# Nanobody side chains at the surface of thiol-disulphide oxidoreductase DCC

The surface in question is a patch of strands, helices and connecting loops on the thiol-disulphide oxidoreductase DCC from Magnetospirillum. The binder covering it is a 118-residue nanobody with three binding loops, CDR1 to CDR3. Every structure and outcome here comes from a computer model of the interface, not from measurement.

Target, possibly one domain of the protein: MTESSPVSVYYDGACPVCSREIEAYRRLTPEEAVRWVDVSSCSADELGEGLDRTQALGVFHLRDASGQVLSGVDAFIALWARVPGLGLAARLAALPPSRFILEVGYRVFLRVRPLWRKGR

Starting nanobody: QVQLQESGGGLVQAGGSLRLSCAASGTTSSISMIGWYRQAPGKERELVAGIYSFGYPIYADSVKSRFTISRDNAKNTVYLQMNSLKPEDTAVYYCAATLRGRKSGLYWGQGTQVTVSS

Here is the predicted structure of the unmutated complex.
Amino acid sequence: MTESSPVSVYYDGACPVCSREIEAYRRLTPEEAVRWVDVSSCSADELGEGLDRTQALGVFHLRDASGQVLSGVDAFIALWARVPGLGLAARLAALPPSRFILEVGYRVFLRVRPLWRKGR
Amino acid sequence: QVQLQESGGGLVQAGGSLRLSCAASGTTSSISMIGWYRQAPGKERELVAGIYSFGYPIYADSVKSRFTISRDNAKNTVYLQMNSLKPEDTAVYYCAATLRGRKSGLYWGQGTQVTVSS
């Protein structure tokens, strides 16, 4: 029931900053641990239930092994828990004060993202 | 668990404006996003706009710059300001909510008709 299964990460491959960050995680992560979905170019079938392309392009999402869709900071924390060497960082980030700081930072990132995200 | 009540729909001339409201009640602390979907006759339901609990709005390309979504956290109410309305915006507009950390699909309101006459 809580067996190790891959999670799906939905990221915007047309965003240069986002892509660079994802590439770094991919190099650190065993290929069987995460399924990486580039929402800017994927088919609608690859999004699965409960996730729409407009949502996935606007905010970072992760689908966990149970099928739950997480968004924003919660999605990043869940991803970090799957990347070797980031387990402690994920646990610290999940603490209420840390999570709040990350959420503020993520809101700022999303507000400035249009400066480098073309084609929208 | 979560109940959504839409209001504000109606008939308006092309170029006009309407403001839709969606009041959420129940276990609203678990909501991750509240948004608006619309379904025109003979078409599939599509996401129009949404606003995440951390305050970030998203919009479909077809309504960018014309529609604005906002949230009043004190009232647990989300507003969709629709400006420069076109006949092709005619549809039933549904409020929908996604719960944090849950697999289940969206919670839906009953829908409100928006009709834009030329």

Numbering runs sequentially along each chain and follows no antibody scheme. Each step makes one or two swaps in the parent, the best design so far, and is compared with it.

## CDR2 and the neighbouring loops

The first parent is the starting nanobody. The model cannot place it on the target with confidence, so none of its residues has known contacts.

What does P57R do in the binder's CDR2? It comes out behind in the prediction, and the placement stays uncertain. Proline restricts a loop's backbone, so the swap may loosen CDR2, though no contacts confirm this.

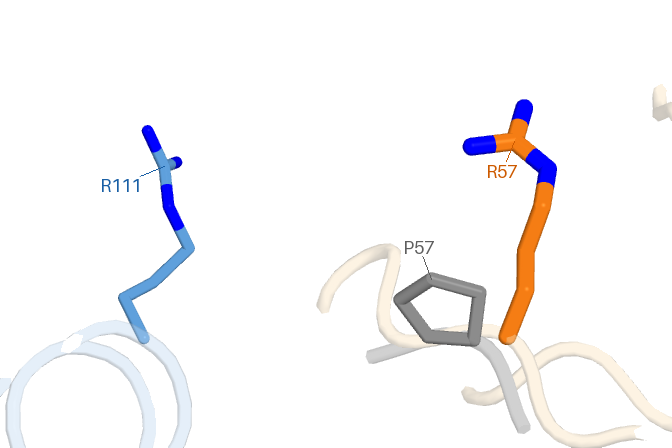
Binder swap P57R near target R111, with the old side chain gray, the new one orange and target residues blue, as in all the close-ups. Here and below, any dashes link polar atoms that lie close in one sampled model; the text goes by what most predictions agree on, which may be fewer bonds.

How does F54I, also in CDR2, compare? The prediction puts it behind the parent, with no dependable pose. Isoleucine is still hydrophobic, so the flat ring of phenylalanine may offer something that a branched chain does not.

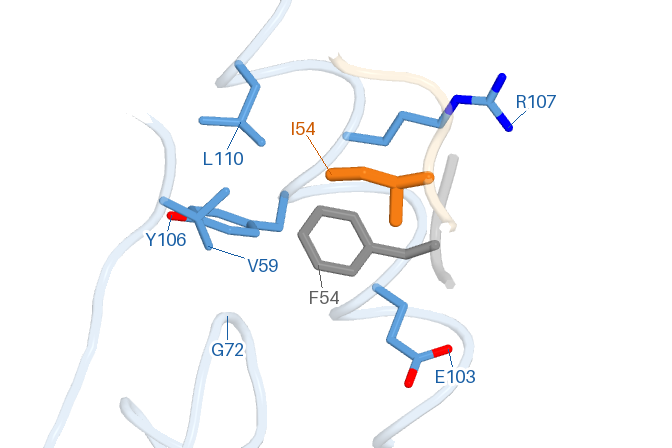
Binder swap F54I with target V59, E103, Y106 and L110.

What happens when S32Y adds a ring to CDR1 and Y56I takes one from CDR2? The pair comes out behind. Neither new residue can be located reliably, and their effects cannot be separated.

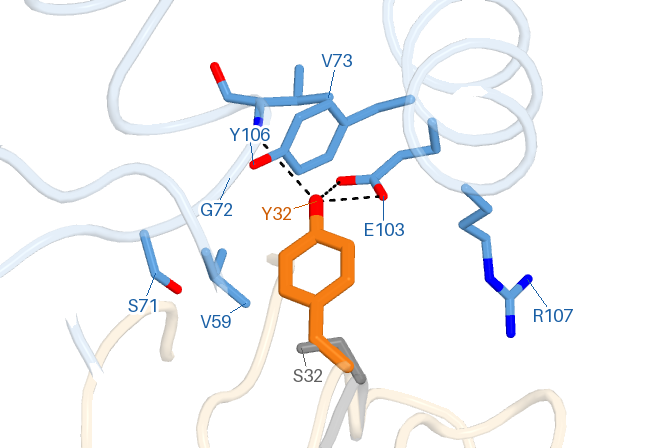
Binder swap S32Y with target V59, S71 and Y106, the old binder laid onto the new pose.

And if Y52T shrinks one CDR2 side chain while F54Y gives another a hydroxyl? This variant also falls behind in the prediction. Its position on the target is unresolved, leaving the cause open.

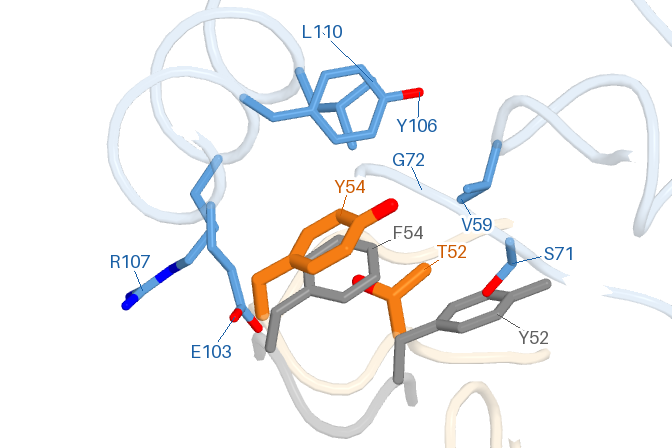
Binder swaps Y52T and F54Y with target V59, S71 and Y106.

How do two valines, Y52V and I58V, fare in CDR2? They come out behind, with no trustworthy placement. Both swaps reduce the hydrophobic surface available for packing, which is one possible cost.

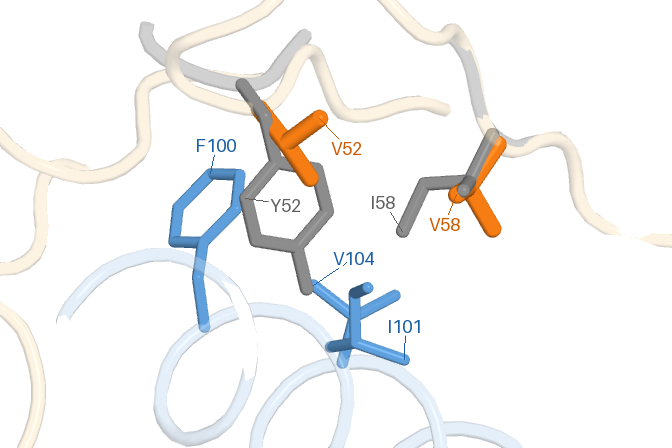
Binder swaps Y52V and I58V with target F100, I101 and V104, the old binder laid onto the new pose.

What about Y52R with Y59F, adding a positive charge to CDR2 and removing a nearby hydroxyl? The parent stays ahead in the prediction. No firm contacts emerge to say which swap is responsible.

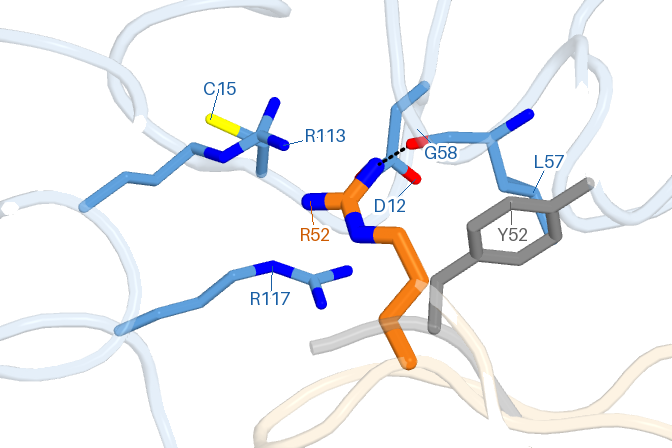
Binder swap Y52R with target D12, C15 and L57, the old binder laid onto the new pose.

What does Y52Q do on its own? It comes out behind and remains poorly placed. Glutamine can still form hydrogen bonds, which suggests that polarity alone does not replace the binder's tyrosine here.

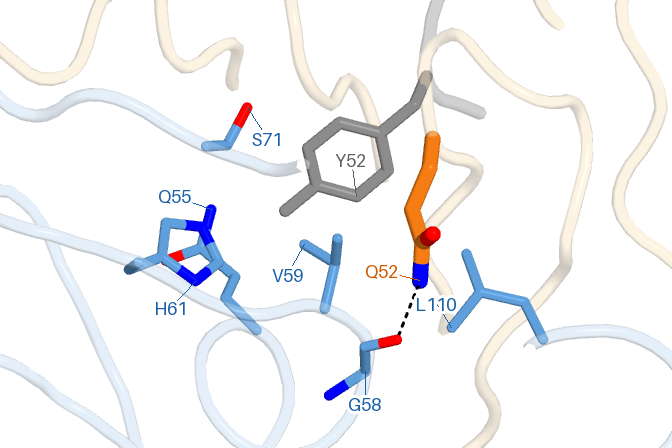
Binder swap Y52Q with target Q55, V59, H61 and S71.

How does the binder respond to opposite charges, F54D in CDR2 and G101K in CDR3? The prediction ranks it behind the parent. With the pose in doubt, neither charge can be assigned a partner on the target.

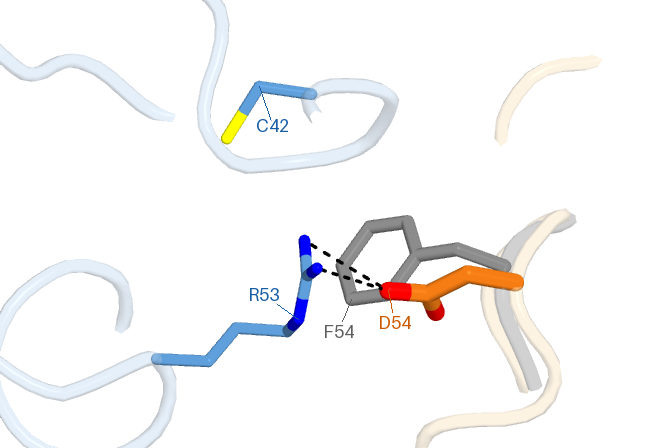
Binder swap F54D with target C42 and R53, the old binder laid onto the new pose.

What if Y52D puts an acid in CDR2 while R102M removes a positive charge from CDR3? The design comes out behind, still without a settled position. Losing a ring and shifting the net charge are both possible causes.

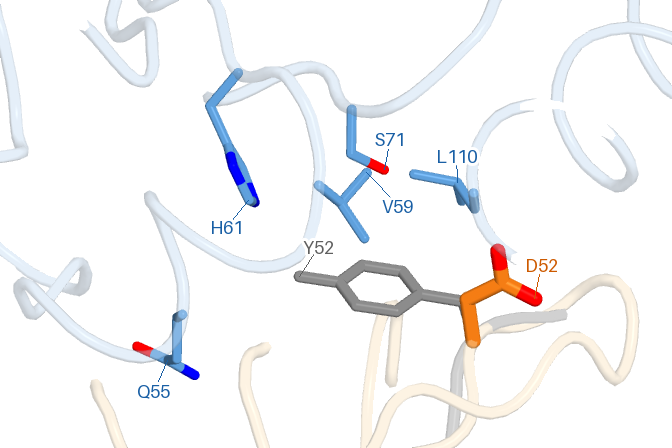
Binder swap Y52D with target Q55, V59, H61 and S71.

How does F54S, a small polar residue in CDR2, compare? It lands behind in the prediction, and its pose is unreliable. As with isoleucine at this binder position, the missing ring is a plausible reason.

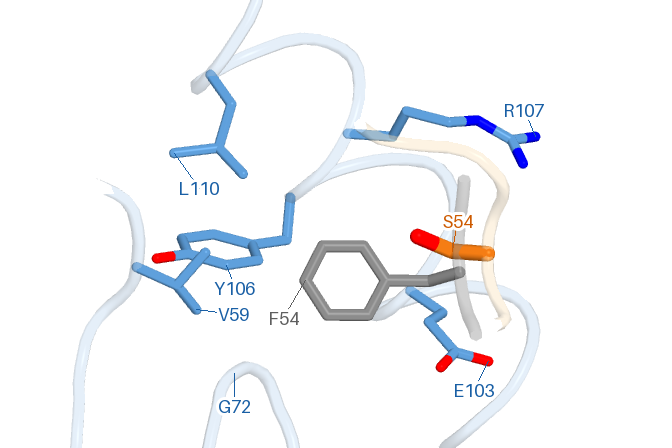
Binder swap F54S with target V59, E103, Y106 and L110.

What do two arginines, G55R and Y59R, bring to CDR2? They come out behind and yield no credible contacts. Glycine permits tight turns that other residues resist, but that is only a guess at the cause.

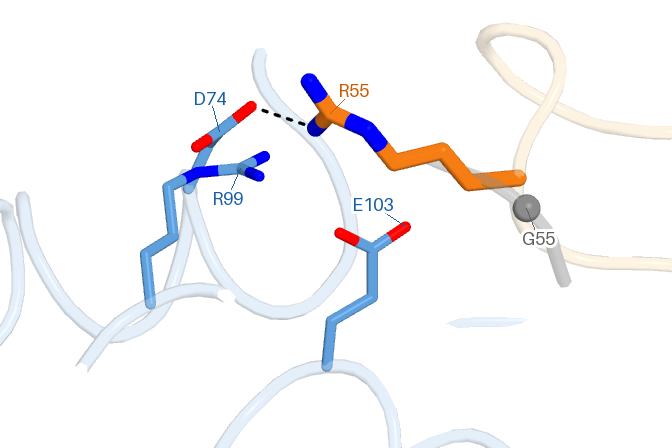
Binder swap G55R with target D74, R99 and E103, the old binder laid onto the new pose.

## The middle of CDR3

The parent is still the starting nanobody, with its contacts unknown. What happens when G101Y adds a ring to CDR3 and K103R exchanges one positive side chain for another? The pair comes out ahead in the prediction and becomes the new parent.

The model now places the binder with some confidence. Binder Y101 rests against Q68 on a target strand, while binder R103 makes no consistent contact. The ring may supply packing that glycine could not, and losing glycine may also stiffen the loop. Because the swaps come together, neither can take sole credit.

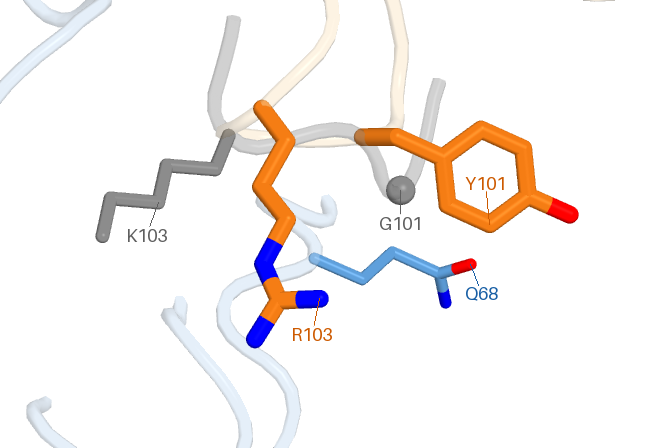
Binder swaps G101Y and K103R with target Q68, the old binder laid onto the new pose.

## The surface around target Q55 and V59

What happens if Y52F and F54Y move a hydroxyl from one CDR2 ring to another? In the parent, binder Y52 lies against target V59 and hydrogen bonds to target H61. Binder F54 nestles among target V59, Y106 and L110.

The variant comes out behind, and the model can no longer place it confidently. Phenylalanine has no hydroxyl to offer target H61, while the new tyrosine brings a polar group into a largely hydrophobic spot. Either change could explain the loss.

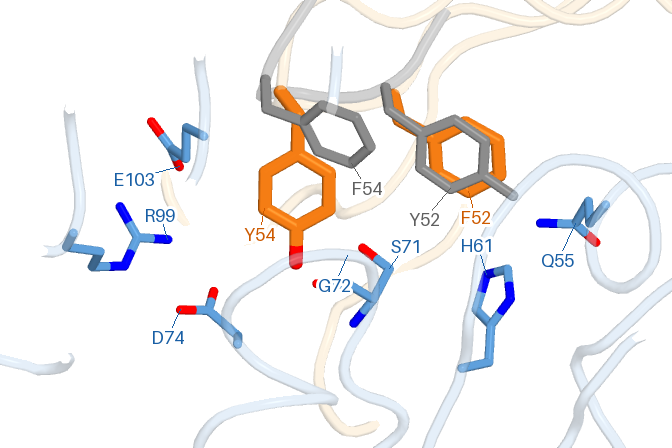
Binder swaps Y52F and F54Y with target Q55, H61, S71 and E103, the variant laid onto the parent's pose.

In CDR1, binder M33 leans on Q55 of a target helix, so what does M33Y change? The prediction puts it ahead, and it is carried forward. Binder Y33 leans on the same glutamine. A rigid, flat ring may cover that side chain better than flexible methionine, although the contacts alone do not explain the gain.

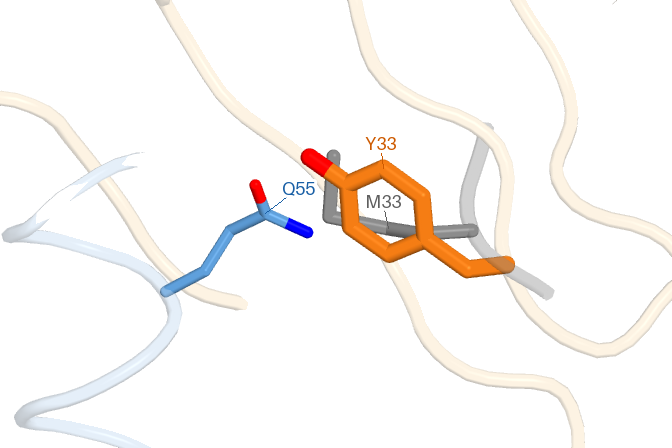
Binder swap M33Y with target Q55.

Binder I58 in CDR2 sits against target T54 and Q55 on that helix. How does its isomer compare, in I58L? It comes out behind, so isoleucine stays. Leucine keeps both partners and also reaches target G58, which shows that an extra contact need not help. Isoleucine's branch next to the backbone may suit the local shape better.

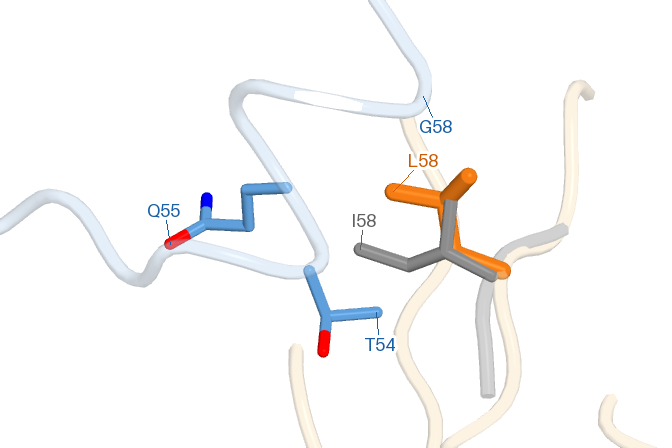
Binder swap I58L with target T54, Q55 and G58.

What does Y56R do in CDR2, where the tyrosine packs against target V59 and L110 and hydrogen bonds to target R113? It comes out far behind in the prediction, and the pose becomes unreliable. The likely problem is twofold: the ring no longer covers two hydrophobic side chains, and a positive charge arrives beside a target arginine. The parent keeps its tyrosine.

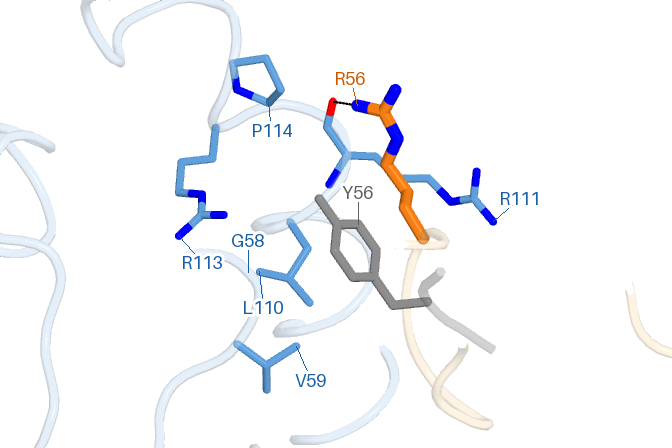
Binder swap Y56R with target V59, L110, R111 and R113.

## CDR3 and the edges of the interface

How do R100K and R102S fare together in CDR3? Binder R100 forms a salt bridge with target D74 but also lies close to the like charge of target R99. Binder R102 only grazes target Q68.

The pair comes out ahead and becomes the parent. Binder K100 keeps the salt bridge, remains near target R99, and gains a backbone hydrogen bond to target Q68. Binder S102 still only brushes that glutamine. Lysine may let the loop settle closer to the strand, or shedding a little-used positive charge may help. This step cannot distinguish the two.

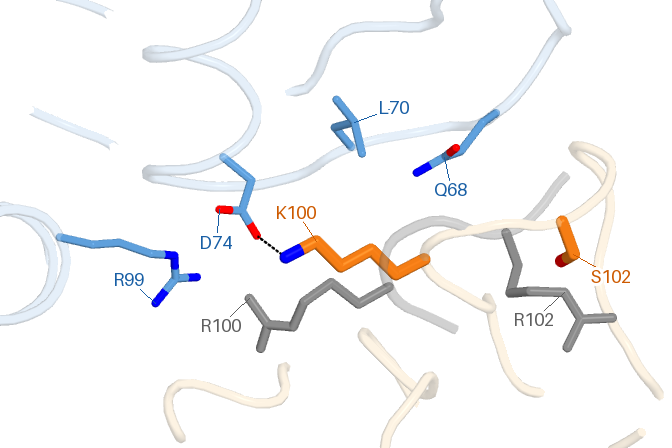
Binder swaps R100K and R102S with target Q68, L70, D74 and R99.

What about two phenylalanines, Y59F in CDR2 and L106F in CDR3? Binder Y59 hardly meets target T54, and binder L106 is just as loosely in touch with G50 in a target loop.

The prediction puts this variant far behind the parent. Binder F59 still only skims target T54, while binder F106 now presses on target G50. These contacts do not account for so large a drop. The bulkier ring might push the binder out of position, or the lost hydroxyl might matter within the nanobody itself.

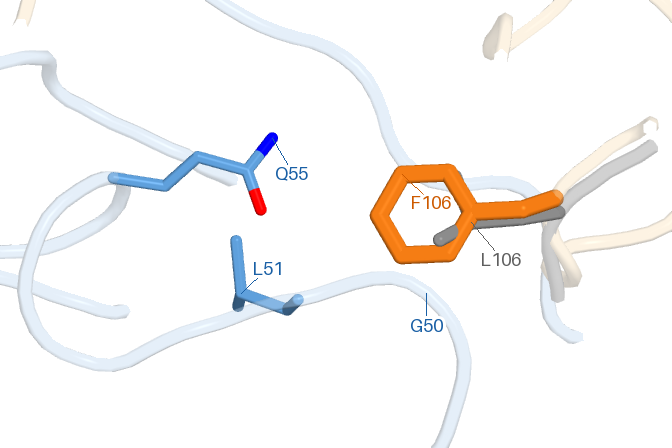
Binder swap L106F with target G50, L51 and Q55.

## The whole interface

The best design carries M33Y, R100K, G101Y, R102S and K103R. It comes out far ahead of the starting nanobody in the prediction, though its modelled interface is only moderately confident and real binding is untested.

Its sequence: QVQLQESGGGLVQAGGSLRLSCAASGTTSSISYIGWYRQAPGKERELVAGIYSFGYPIYADSVKSRFTISRDNAKNTVYLQMNSLKPEDTAVYYCAATLKYSRSGLYWGQGTQVTVSS

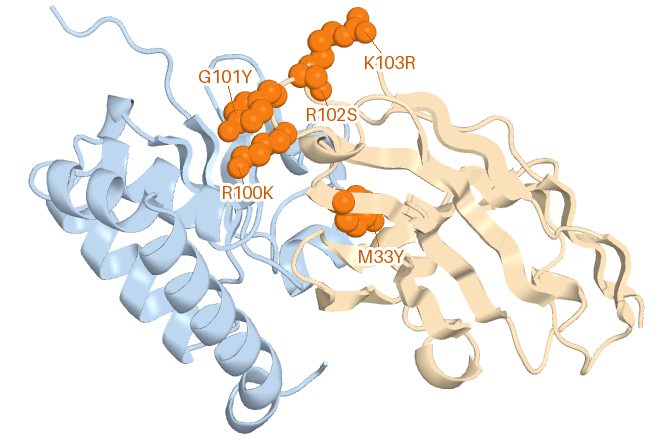
The final complex, with the target pale blue, the binder pale orange and side chains that differ from the start as orange spheres.

The predictions favor three CDR2 rings gathered around target V59. Binder Y52 also packs against target H61 and S71 and hydrogen bonds to the histidine. Binder F54 meets target G72, E103 and Y106, with a backbone hydrogen bond to target R107, and binder Y56 covers target L110. Every variant that alters one of these three comes out behind, although most lack a reliable pose.

Along the helix bearing target T54 and Q55, the model prefers tyrosine at binder position 33 and isoleucine at 58. Binder framework residue L47 adds packing against target D52 and T54.

In CDR3, the favored design has lysine at position 100, paired with target D74 and hydrogen bonded through its backbone to target Q68, while binder S104 hydrogen bonds to the backbone of target G67. Binder Y101, S102 and R103 are worth keeping, but each arrives in a pair of swaps and none is a main contact in the final model.

The predictions argue against arginine at binder position 56, against stripping the CDR2 rings, and against combining phenylalanines at 59 and 106. Added positive charge calls for care, since binder K100 already lies near target R99 and binder K64 near target R120.